Q: A phenylalanine on a target helix sits in the middle of this site, ringed by nanobody side chains. The target is the plasmid replication protein RepL domain-containing protein of Clostridium perfringens.

Its sequence is: MDKNIKLSREELHVINRNIKSVQMKFRAISVFEFIKCEIIKNNGILKMTIKDINDLYKDKYYKFSYSVMRRIIDELIKLNLIKVIICENKRAFCLGKYN

The starting nanobody is: DVQLVESGGGLVQAGGSLRLSCAASGFIDPSDLVYWGRQAPGKGREWVSGILIEYDFIAYAKSVKGRFTISRDNAKNTLYLQMNNLKPEDTALYYCARWNMRGGEPDYWGQGTQVTVSS

Structure prediction before any mutation:
Amino acid sequence: MDKNIKLSREELHVINRNIKSVQMKFRAISVFEFIKCEIIKNNGILKMTIKDINDLYKDKYYKFSYSVMRRIIDELIKLNLIKVIICENKRAFCLGKYN
Amino acid sequence: DVQLVESGGGLVQAGGSLRLSCAASGFIDPSDLVYWGRQAPGKGREWVSGILIEYDFIAYAKSVKGRFTISRDNAKNTLYLQMNNLKPEDTALYYCARWNMRGGEPDYWGQGTQVTVSS
């Protein structure tokens, strides 16, 4: 099931205010939309590594190096747009406070 | 296939204004990122301003915020960059670009238009 997941105005504002680079703002929007969609498809908990996320992202969108994708995801975590949780003794991702 | 053609560059005195145009020859999907970049002599490329039409989301580099305004005219399939209160530091080759971040397509840009700001 594919959904056209959109970011809220609050989520866009958080990105715009707290990420300084114009390029990184747009990368964050795109990657967050993707991760948000994947979390929703998986009933709120995405059991994937950053490598798994990047592999899936490049199949659909654009190939980032692992280090670039990791930096983008770290920004999303820092801004509380996504959270890291422990699920079955492994790290997973869920949506943050703006959801 | 999309072709982007920049125009409107030139020589202007500090404090002056210019409006750059970026005409697209093909369809630009509202989910595409469209932006202006610049490259000064001997320096790397810098993102100046971009618009993601789907969200009406506009971002500016700190060095130009408050002086530059990005806008679009969908009927003409054209992106504009209004540049006010120009400074010698704004001297650069300005180019527009399109990136389909969601369709897996790479960055694409035109050949650019030169802006030179004299003191």

How do they meet?

A: All structures and binding effects here are computed, not measured. Numbering is sequential along each chain, with no antibody scheme. That phenylalanine, target Phe26, touches binder Leu33 in CDR1, Trp47 in the framework, and Leu52, Phe57 and Ala59 in CDR2. CDR3 reaches the target loop around Tyr61.

Q: What does p.Ile51Pro do in the binder's CDR2?

A: The mutant is predicted to bind far worse. Ile51 only grazes target Phe26, and proline makes no lasting contact. Binder Glu54 loses its salt bridge to target Lys6, so proline may distort the backbone supporting CDR2.

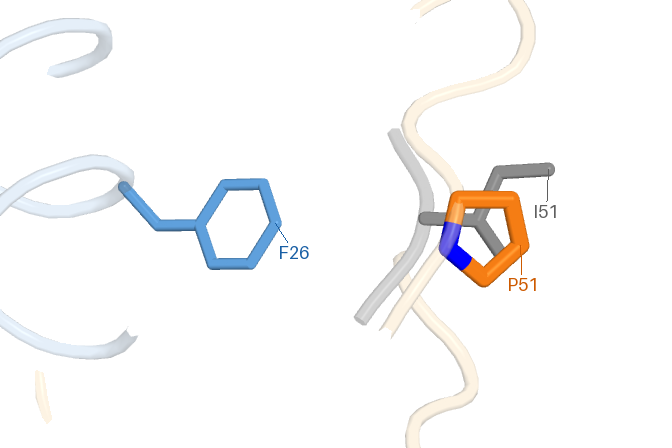
The p.Ile51Pro change beside target Phe26, with the old side chain gray, the new one orange and target residues blue. Here and below, any dashes link polar atoms that lie close in one sampled model; only those that persist from model to model count as bonds in the text.

Q: And p.Leu33Met in CDR1?

A: Computed binding is about unchanged, so leucine stays. Both hydrophobic side chains rest against target Phe26, apparently doing the same job.

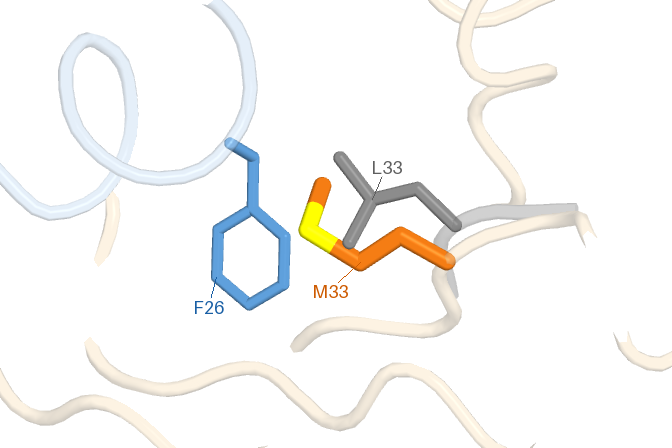
The p.Leu33Met change beside target Phe26.

Q: What about p.Gly104Arg in CDR3?

A: Predicted affinity is higher, making this the best design so far. Glycine's backbone hydrogen bond to target Tyr61 gives way to an arginine that bonds to the backbone of target Asp59 and lies along Asp59, Lys60 and Tyr61. That reach probably helps, as may new contacts from binder Trp99 to target Phe26 and from the Met101 backbone to target Ser30.

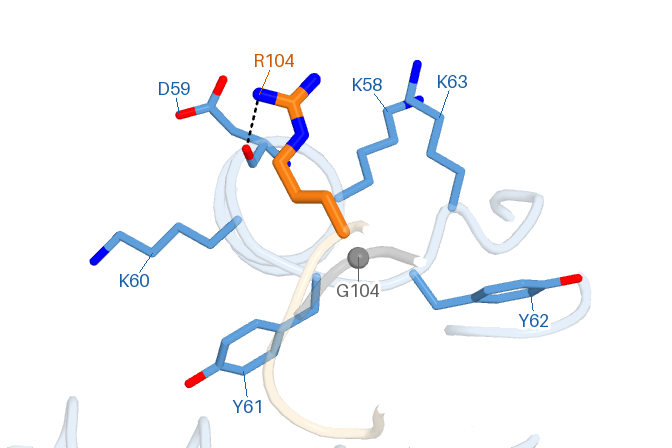
The p.Gly104Arg change with target residues Lys58 through Lys63.

Q: With that arginine in place, what of p.Trp99Tyr and p.Arg104Leu, both in CDR3?

A: Computed binding goes down. Trp99 spans target Phe26, Arg27, Ser30, Tyr62 and Phe64, whereas the smaller tyrosine keeps only Tyr62. Leucine cannot make arginine's hydrogen bond and only brushes target Lys60. Either loss could be responsible.

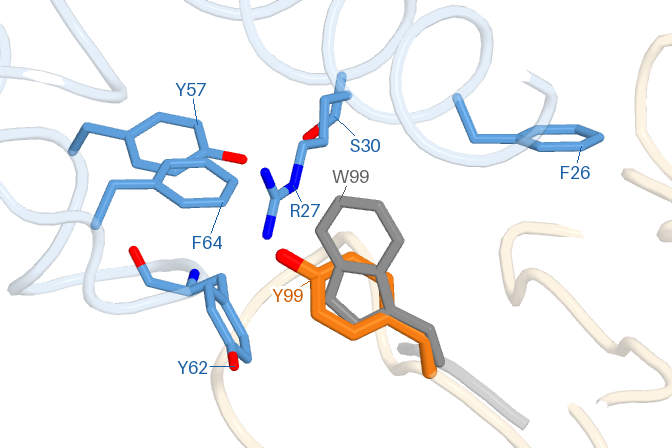
The p.Trp99Tyr change among target Phe26, Arg27, Ser30, Tyr62 and Phe64.

Q: How does p.Phe57Ser fare in CDR2?

A: It is predicted to destabilize the complex greatly. The binder's ring fits against target Leu12, Asn16, Phe26 and Ile29. Small, polar serine reaches only Phe26, probably leaving this largely hydrophobic patch poorly covered.

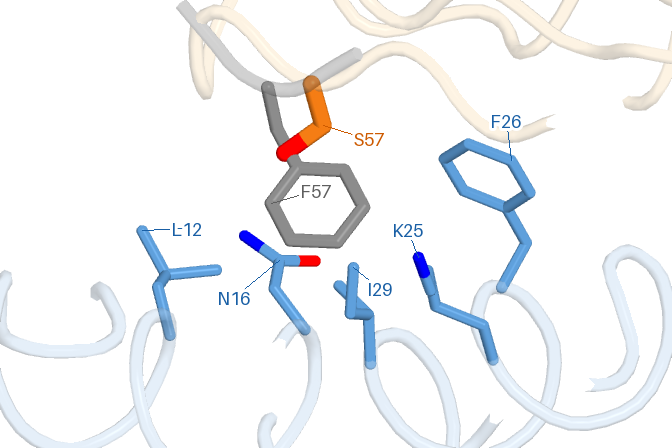
The p.Phe57Ser change among target Leu12, Asn16, Phe26 and Ile29.

Q: What if p.Tyr55Val in CDR2 comes with p.Trp99Val?

A: Predicted affinity is far lower. Tyr55 ordinarily nestles among target Lys6, Leu7, Leu12, Ile29 and Glu33, hydrogen bonding to Glu33 and the Leu7 backbone. The mutant cannot be placed reliably, so its contacts are unknown, though losing two large aromatics plausibly removes much of the packing.

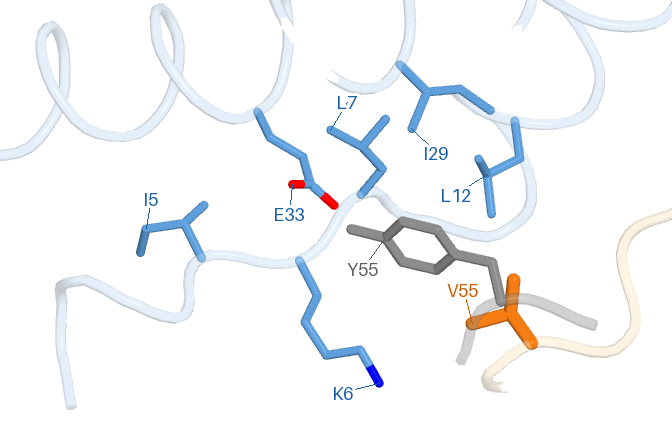
The p.Tyr55Val change, laid onto the earlier design's pose, near target Leu7, Leu12, Ile29 and Glu33.

Q: And p.Ile53Glu in CDR2 with p.Met101Ile in CDR3?

A: This mutant is predicted to bind better, and both changes carry forward. Neither residue at 53 holds a target contact. Ile101 keeps the backbone hydrogen bond to target Ser30 but sheds methionine's packing against Ile29 and Ser30. Elsewhere, the binder's Ile58 backbone bonds to target Asn16, and Arg102 meets target Tyr61. The benefit may be indirect, and neither change can be credited alone.

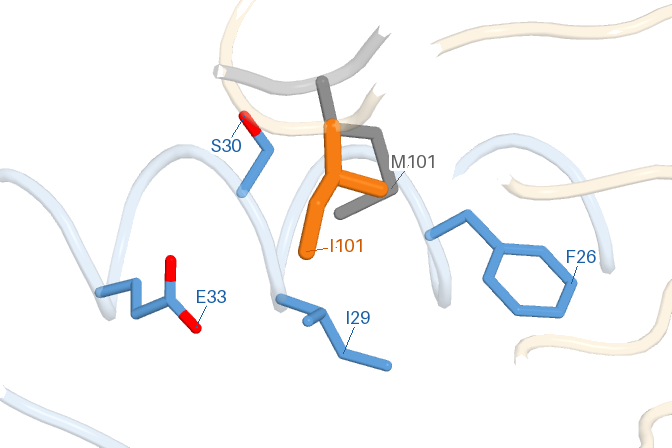
The p.Met101Ile change near target Phe26, Ile29, Ser30 and Glu33.

Q: What do p.Leu52Ile and p.Phe57Val do in CDR2?

A: Computed binding drops sharply. Ile52 rests on target Phe26, which leucine only skims, but Val57 loses the ring's contacts with target Leu12, Asn16 and Lys25. The backbone bond to Asn16 goes too. Valine may be too small, although the pairing leaves the blame uncertain.

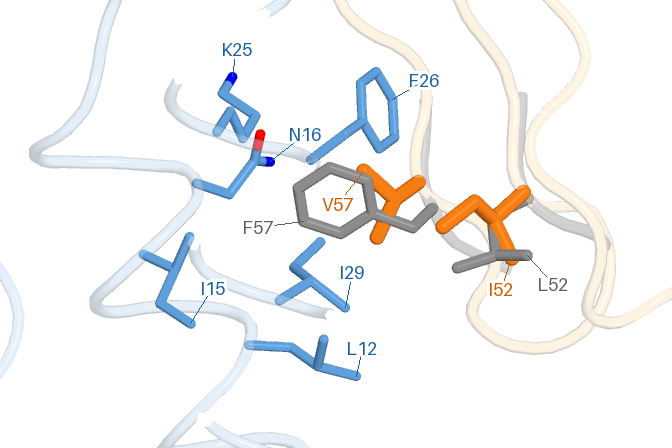
The p.Phe57Val and p.Leu52Ile changes among target Leu12, Asn16, Lys25, Phe26 and Ile29.

Q: How about p.Gly103Ser in CDR3?

A: The predicted effect is neutral, and glycine stays. Both residues form a hydrogen bond with target Tyr62, backbone to backbone, which needs no side chain.

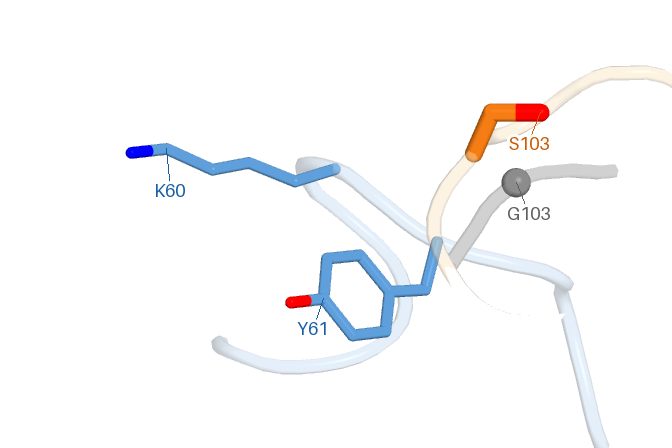
The p.Gly103Ser change near target Lys60 and Tyr61.

Q: What follows from p.Ala59Arg in CDR2 with p.Glu105Leu in CDR3?

A: The predicted effect is strongly negative. Ala59 tucks against target Val22 and Phe26. Arginine instead bonds to target Asn16, which loses its bond to binder Ile58, and brings positive charge near target Lys25. Position 105 hardly meets target Tyr62 either way, so arginine is the likelier cause.

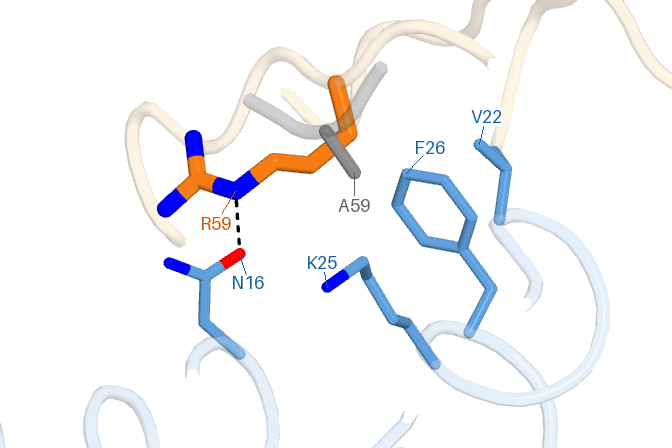
The p.Ala59Arg change among target Asn16, Val22, Lys25 and Phe26.

Q: And p.Ile101Ser?

A: It is predicted to bind much worse. Serine loses the backbone bond to target Ser30 and merely grazes Tyr61. The bonds to target Asn16 and Tyr62 also vanish, as does binder Trp99's contact with Phe26. A larger hydrophobic residue, whether methionine or isoleucine, may hold CDR3 in position.

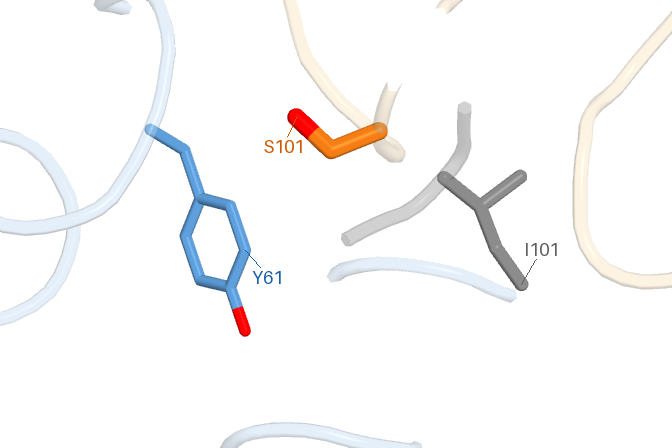
The p.Ile101Ser change near target Tyr61, with the old binder laid onto the new pose.

Q: What about p.Tyr55Trp with p.Gly103Val?

A: Predicted affinity is much lower, with no trustworthy arrangement of the complex to explain why. Tryptophan lacks the tyrosine hydroxyl that suits target Glu33, and branched valine might strain the backbone that bonds to target Tyr62, but both ideas are conjecture.

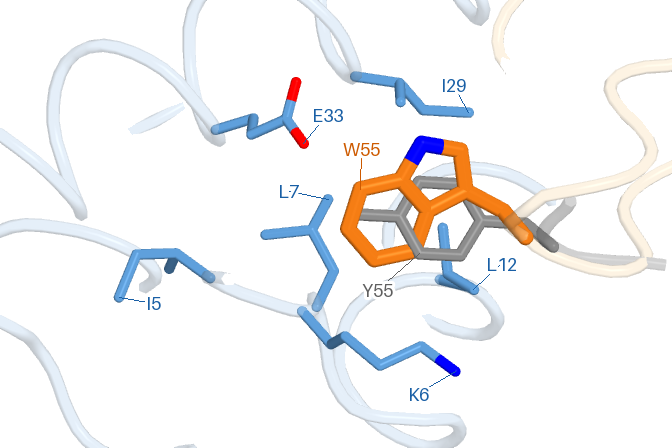
The p.Tyr55Trp change near target Leu7, Leu12, Ile29 and Glu33.

Q: What does p.Tyr55Lys do alone?

A: Computed binding falls steeply. Lysine forms a salt bridge with target Glu33 and still touches Leu12 and Ile29, but loses the packing against Lys6 and Leu7 and the bond to Leu7's backbone. A charge pair apparently cannot replace tyrosine's combination of ring and hydroxyl.

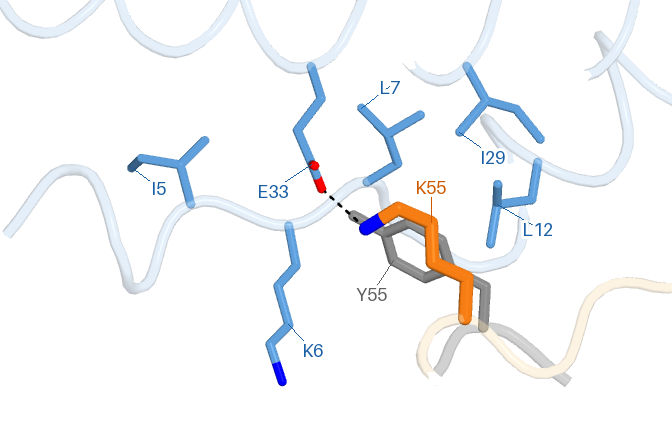
The p.Tyr55Lys change among target Lys6, Leu7, Leu12, Ile29 and Glu33.

Q: And p.Phe57Tyr with p.Ala59Thr?

A: Together they are predicted to destabilize the complex severely. Tyr57 hydrogen bonds to target Asn16 but loses Leu12, Lys25 and Ile29, while Thr59 loses target Val22. The binder shifts, and its Tyr55 leaves target Ile29. Added bulk and polarity seem ill suited here, though either change could be responsible.

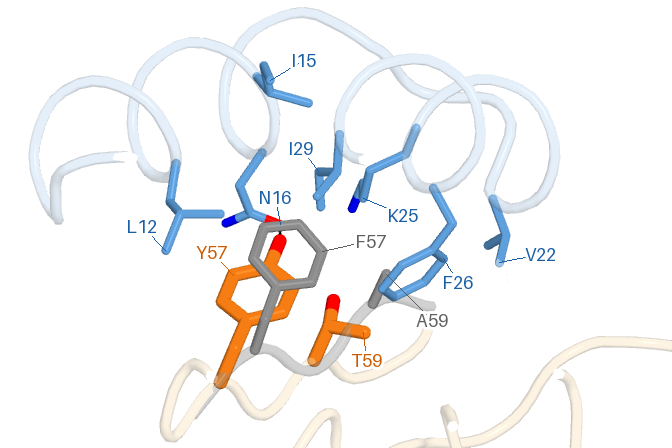
The p.Phe57Tyr and p.Ala59Thr changes among target Leu12, Asn16, Val22, Phe26 and Ile29.

Q: How do p.Arg102Tyr and p.Arg104Tyr fare in CDR3?

A: The mutant is predicted to bind far worse. Tyr102 exchanges a salt bridge with target Glu33 for a hydrogen bond and adds bonds to target Tyr57 and Tyr62. Tyr104 moves from target Tyr61 to Arg27, Tyr62 and Phe64. Meanwhile, binder Trp99 loses Phe64, and Gly103 its backbone bond. The new contacts may not repay the lost charges and displaced neighbors.

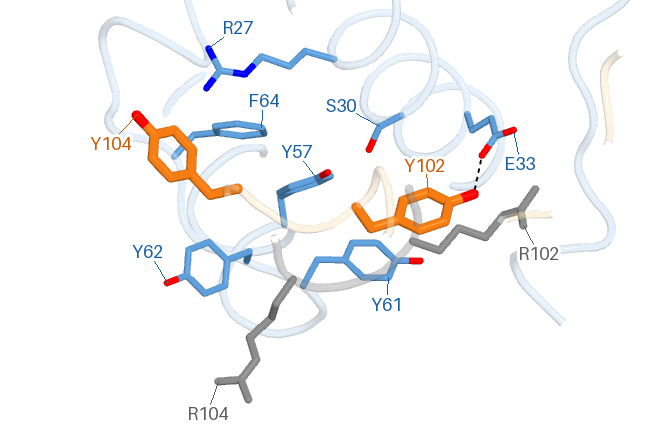
The p.Arg102Tyr and p.Arg104Tyr changes among target Arg27, Glu33, Tyr61, Tyr62 and Phe64.

Q: What of p.Leu33Val in CDR1 with p.Glu54Leu in CDR2?

A: Computed binding goes up, and this becomes the best design so far. Valine keeps the contact with target Phe26. Leu54 gives up a salt bridge to target Lys6 and only brushes Lys6 and Glu33, while binder Leu52 gains packing against target Ile29. The fit may be subtly closer, but the contacts offer no clear explanation.

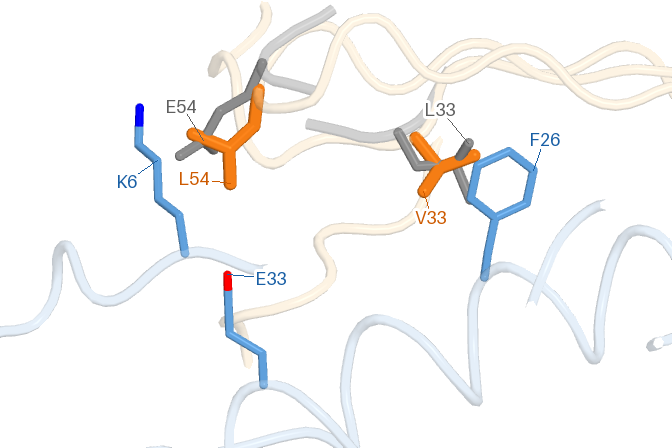
The p.Glu54Leu and p.Leu33Val changes with target Lys6, Phe26 and Glu33.

Q: And p.Tyr55Asp with p.Glu105Met?

A: The predicted effect is large and negative. Aspartate loses all of tyrosine's packing and hydrogen bonds, and sets a negative charge beside target Glu33. Met105 loses just a faint contact with target Tyr62, so position 55 probably dominates.

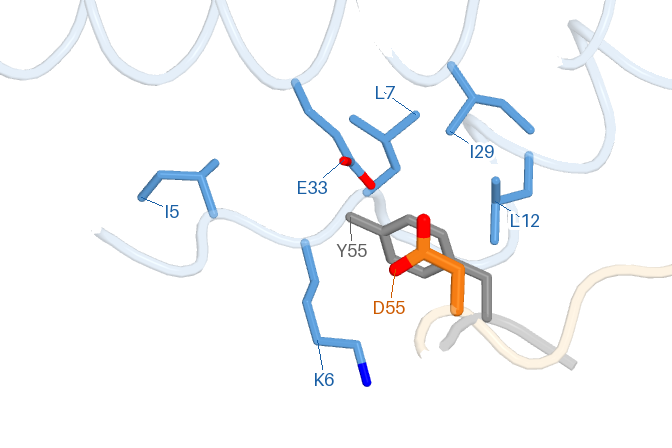
The p.Tyr55Asp change near target Leu7, Leu12, Ile29 and Glu33.

Q: What happens with p.Leu54Glu, which restores the glutamate?

A: Predicted affinity is about the same, so leucine remains. Glutamate sits near the like charge of target Glu33 without regaining its Lys6 salt bridge. This mutant keeps Val33, which suggests that valine contributes more than Leu54 to their joint gain.

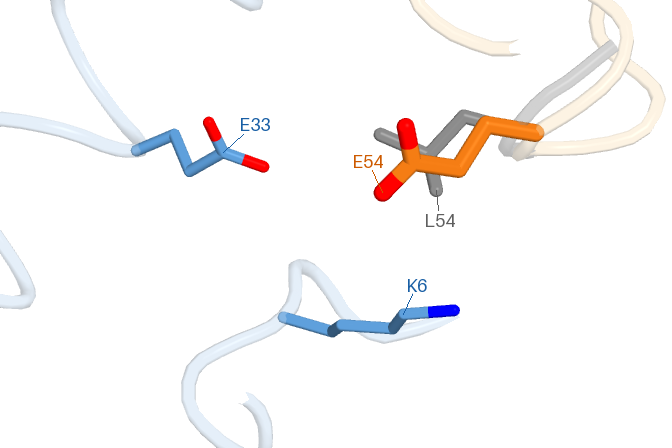
The p.Leu54Glu change near target Lys6 and Glu33.

Q: Which design is best overall?

A: The one carrying p.Leu33Val, p.Ile53Glu, p.Glu54Leu, p.Met101Ile and p.Gly104Arg. It is predicted to bind far better than the start, with a confidently modelled interface.

Its sequence is: DVQLVESGGGLVQAGGSLRLSCAASGFIDPSDVVYWGRQAPGKGREWVSGILELYDFIAYAKSVKGRFTISRDNAKNTLYLQMNNLKPEDTALYYCARWNIRGREPDYWGQGTQVTVSS

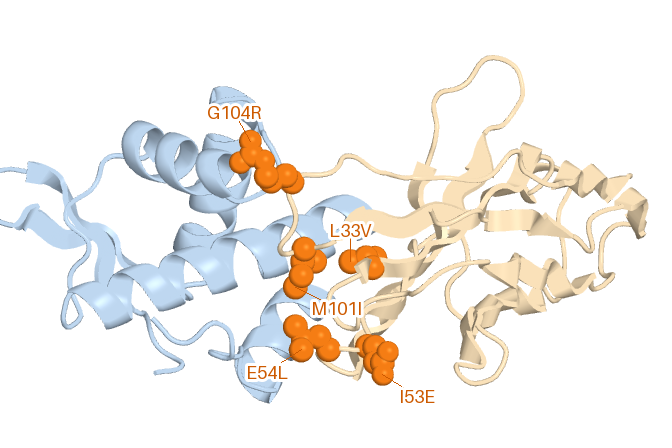
The whole final complex, with the target pale blue, the binder pale orange and side chains that differ from the start as orange spheres.

Q: So what does this target want from a binder?

A: The predictions favor a hydrophobic collar around target Phe26, built from binder Val33, Trp47, Leu52, Phe57, Ala59 and Trp99. Within it, they prefer phenylalanine at 57 and, on the evidence of paired changes, a small residue at 59 and tryptophan at 99. Alongside, binder Tyr55 supplies both packing and hydrogen bonds to target Leu7 and Glu33.

In CDR3, they favor a hydrophobic residue at 101, arginine at 102 facing target Glu33, glycine or serine at 103, and arginine at 104 reaching toward target Asp59. Position 54 accepts leucine or glutamate. They argue against proline at 51, serine at 101, replacing the aromatics at 55 and 57, and trading both CDR3 arginines for tyrosines, even where a substitute brings a new hydrogen bond or salt bridge.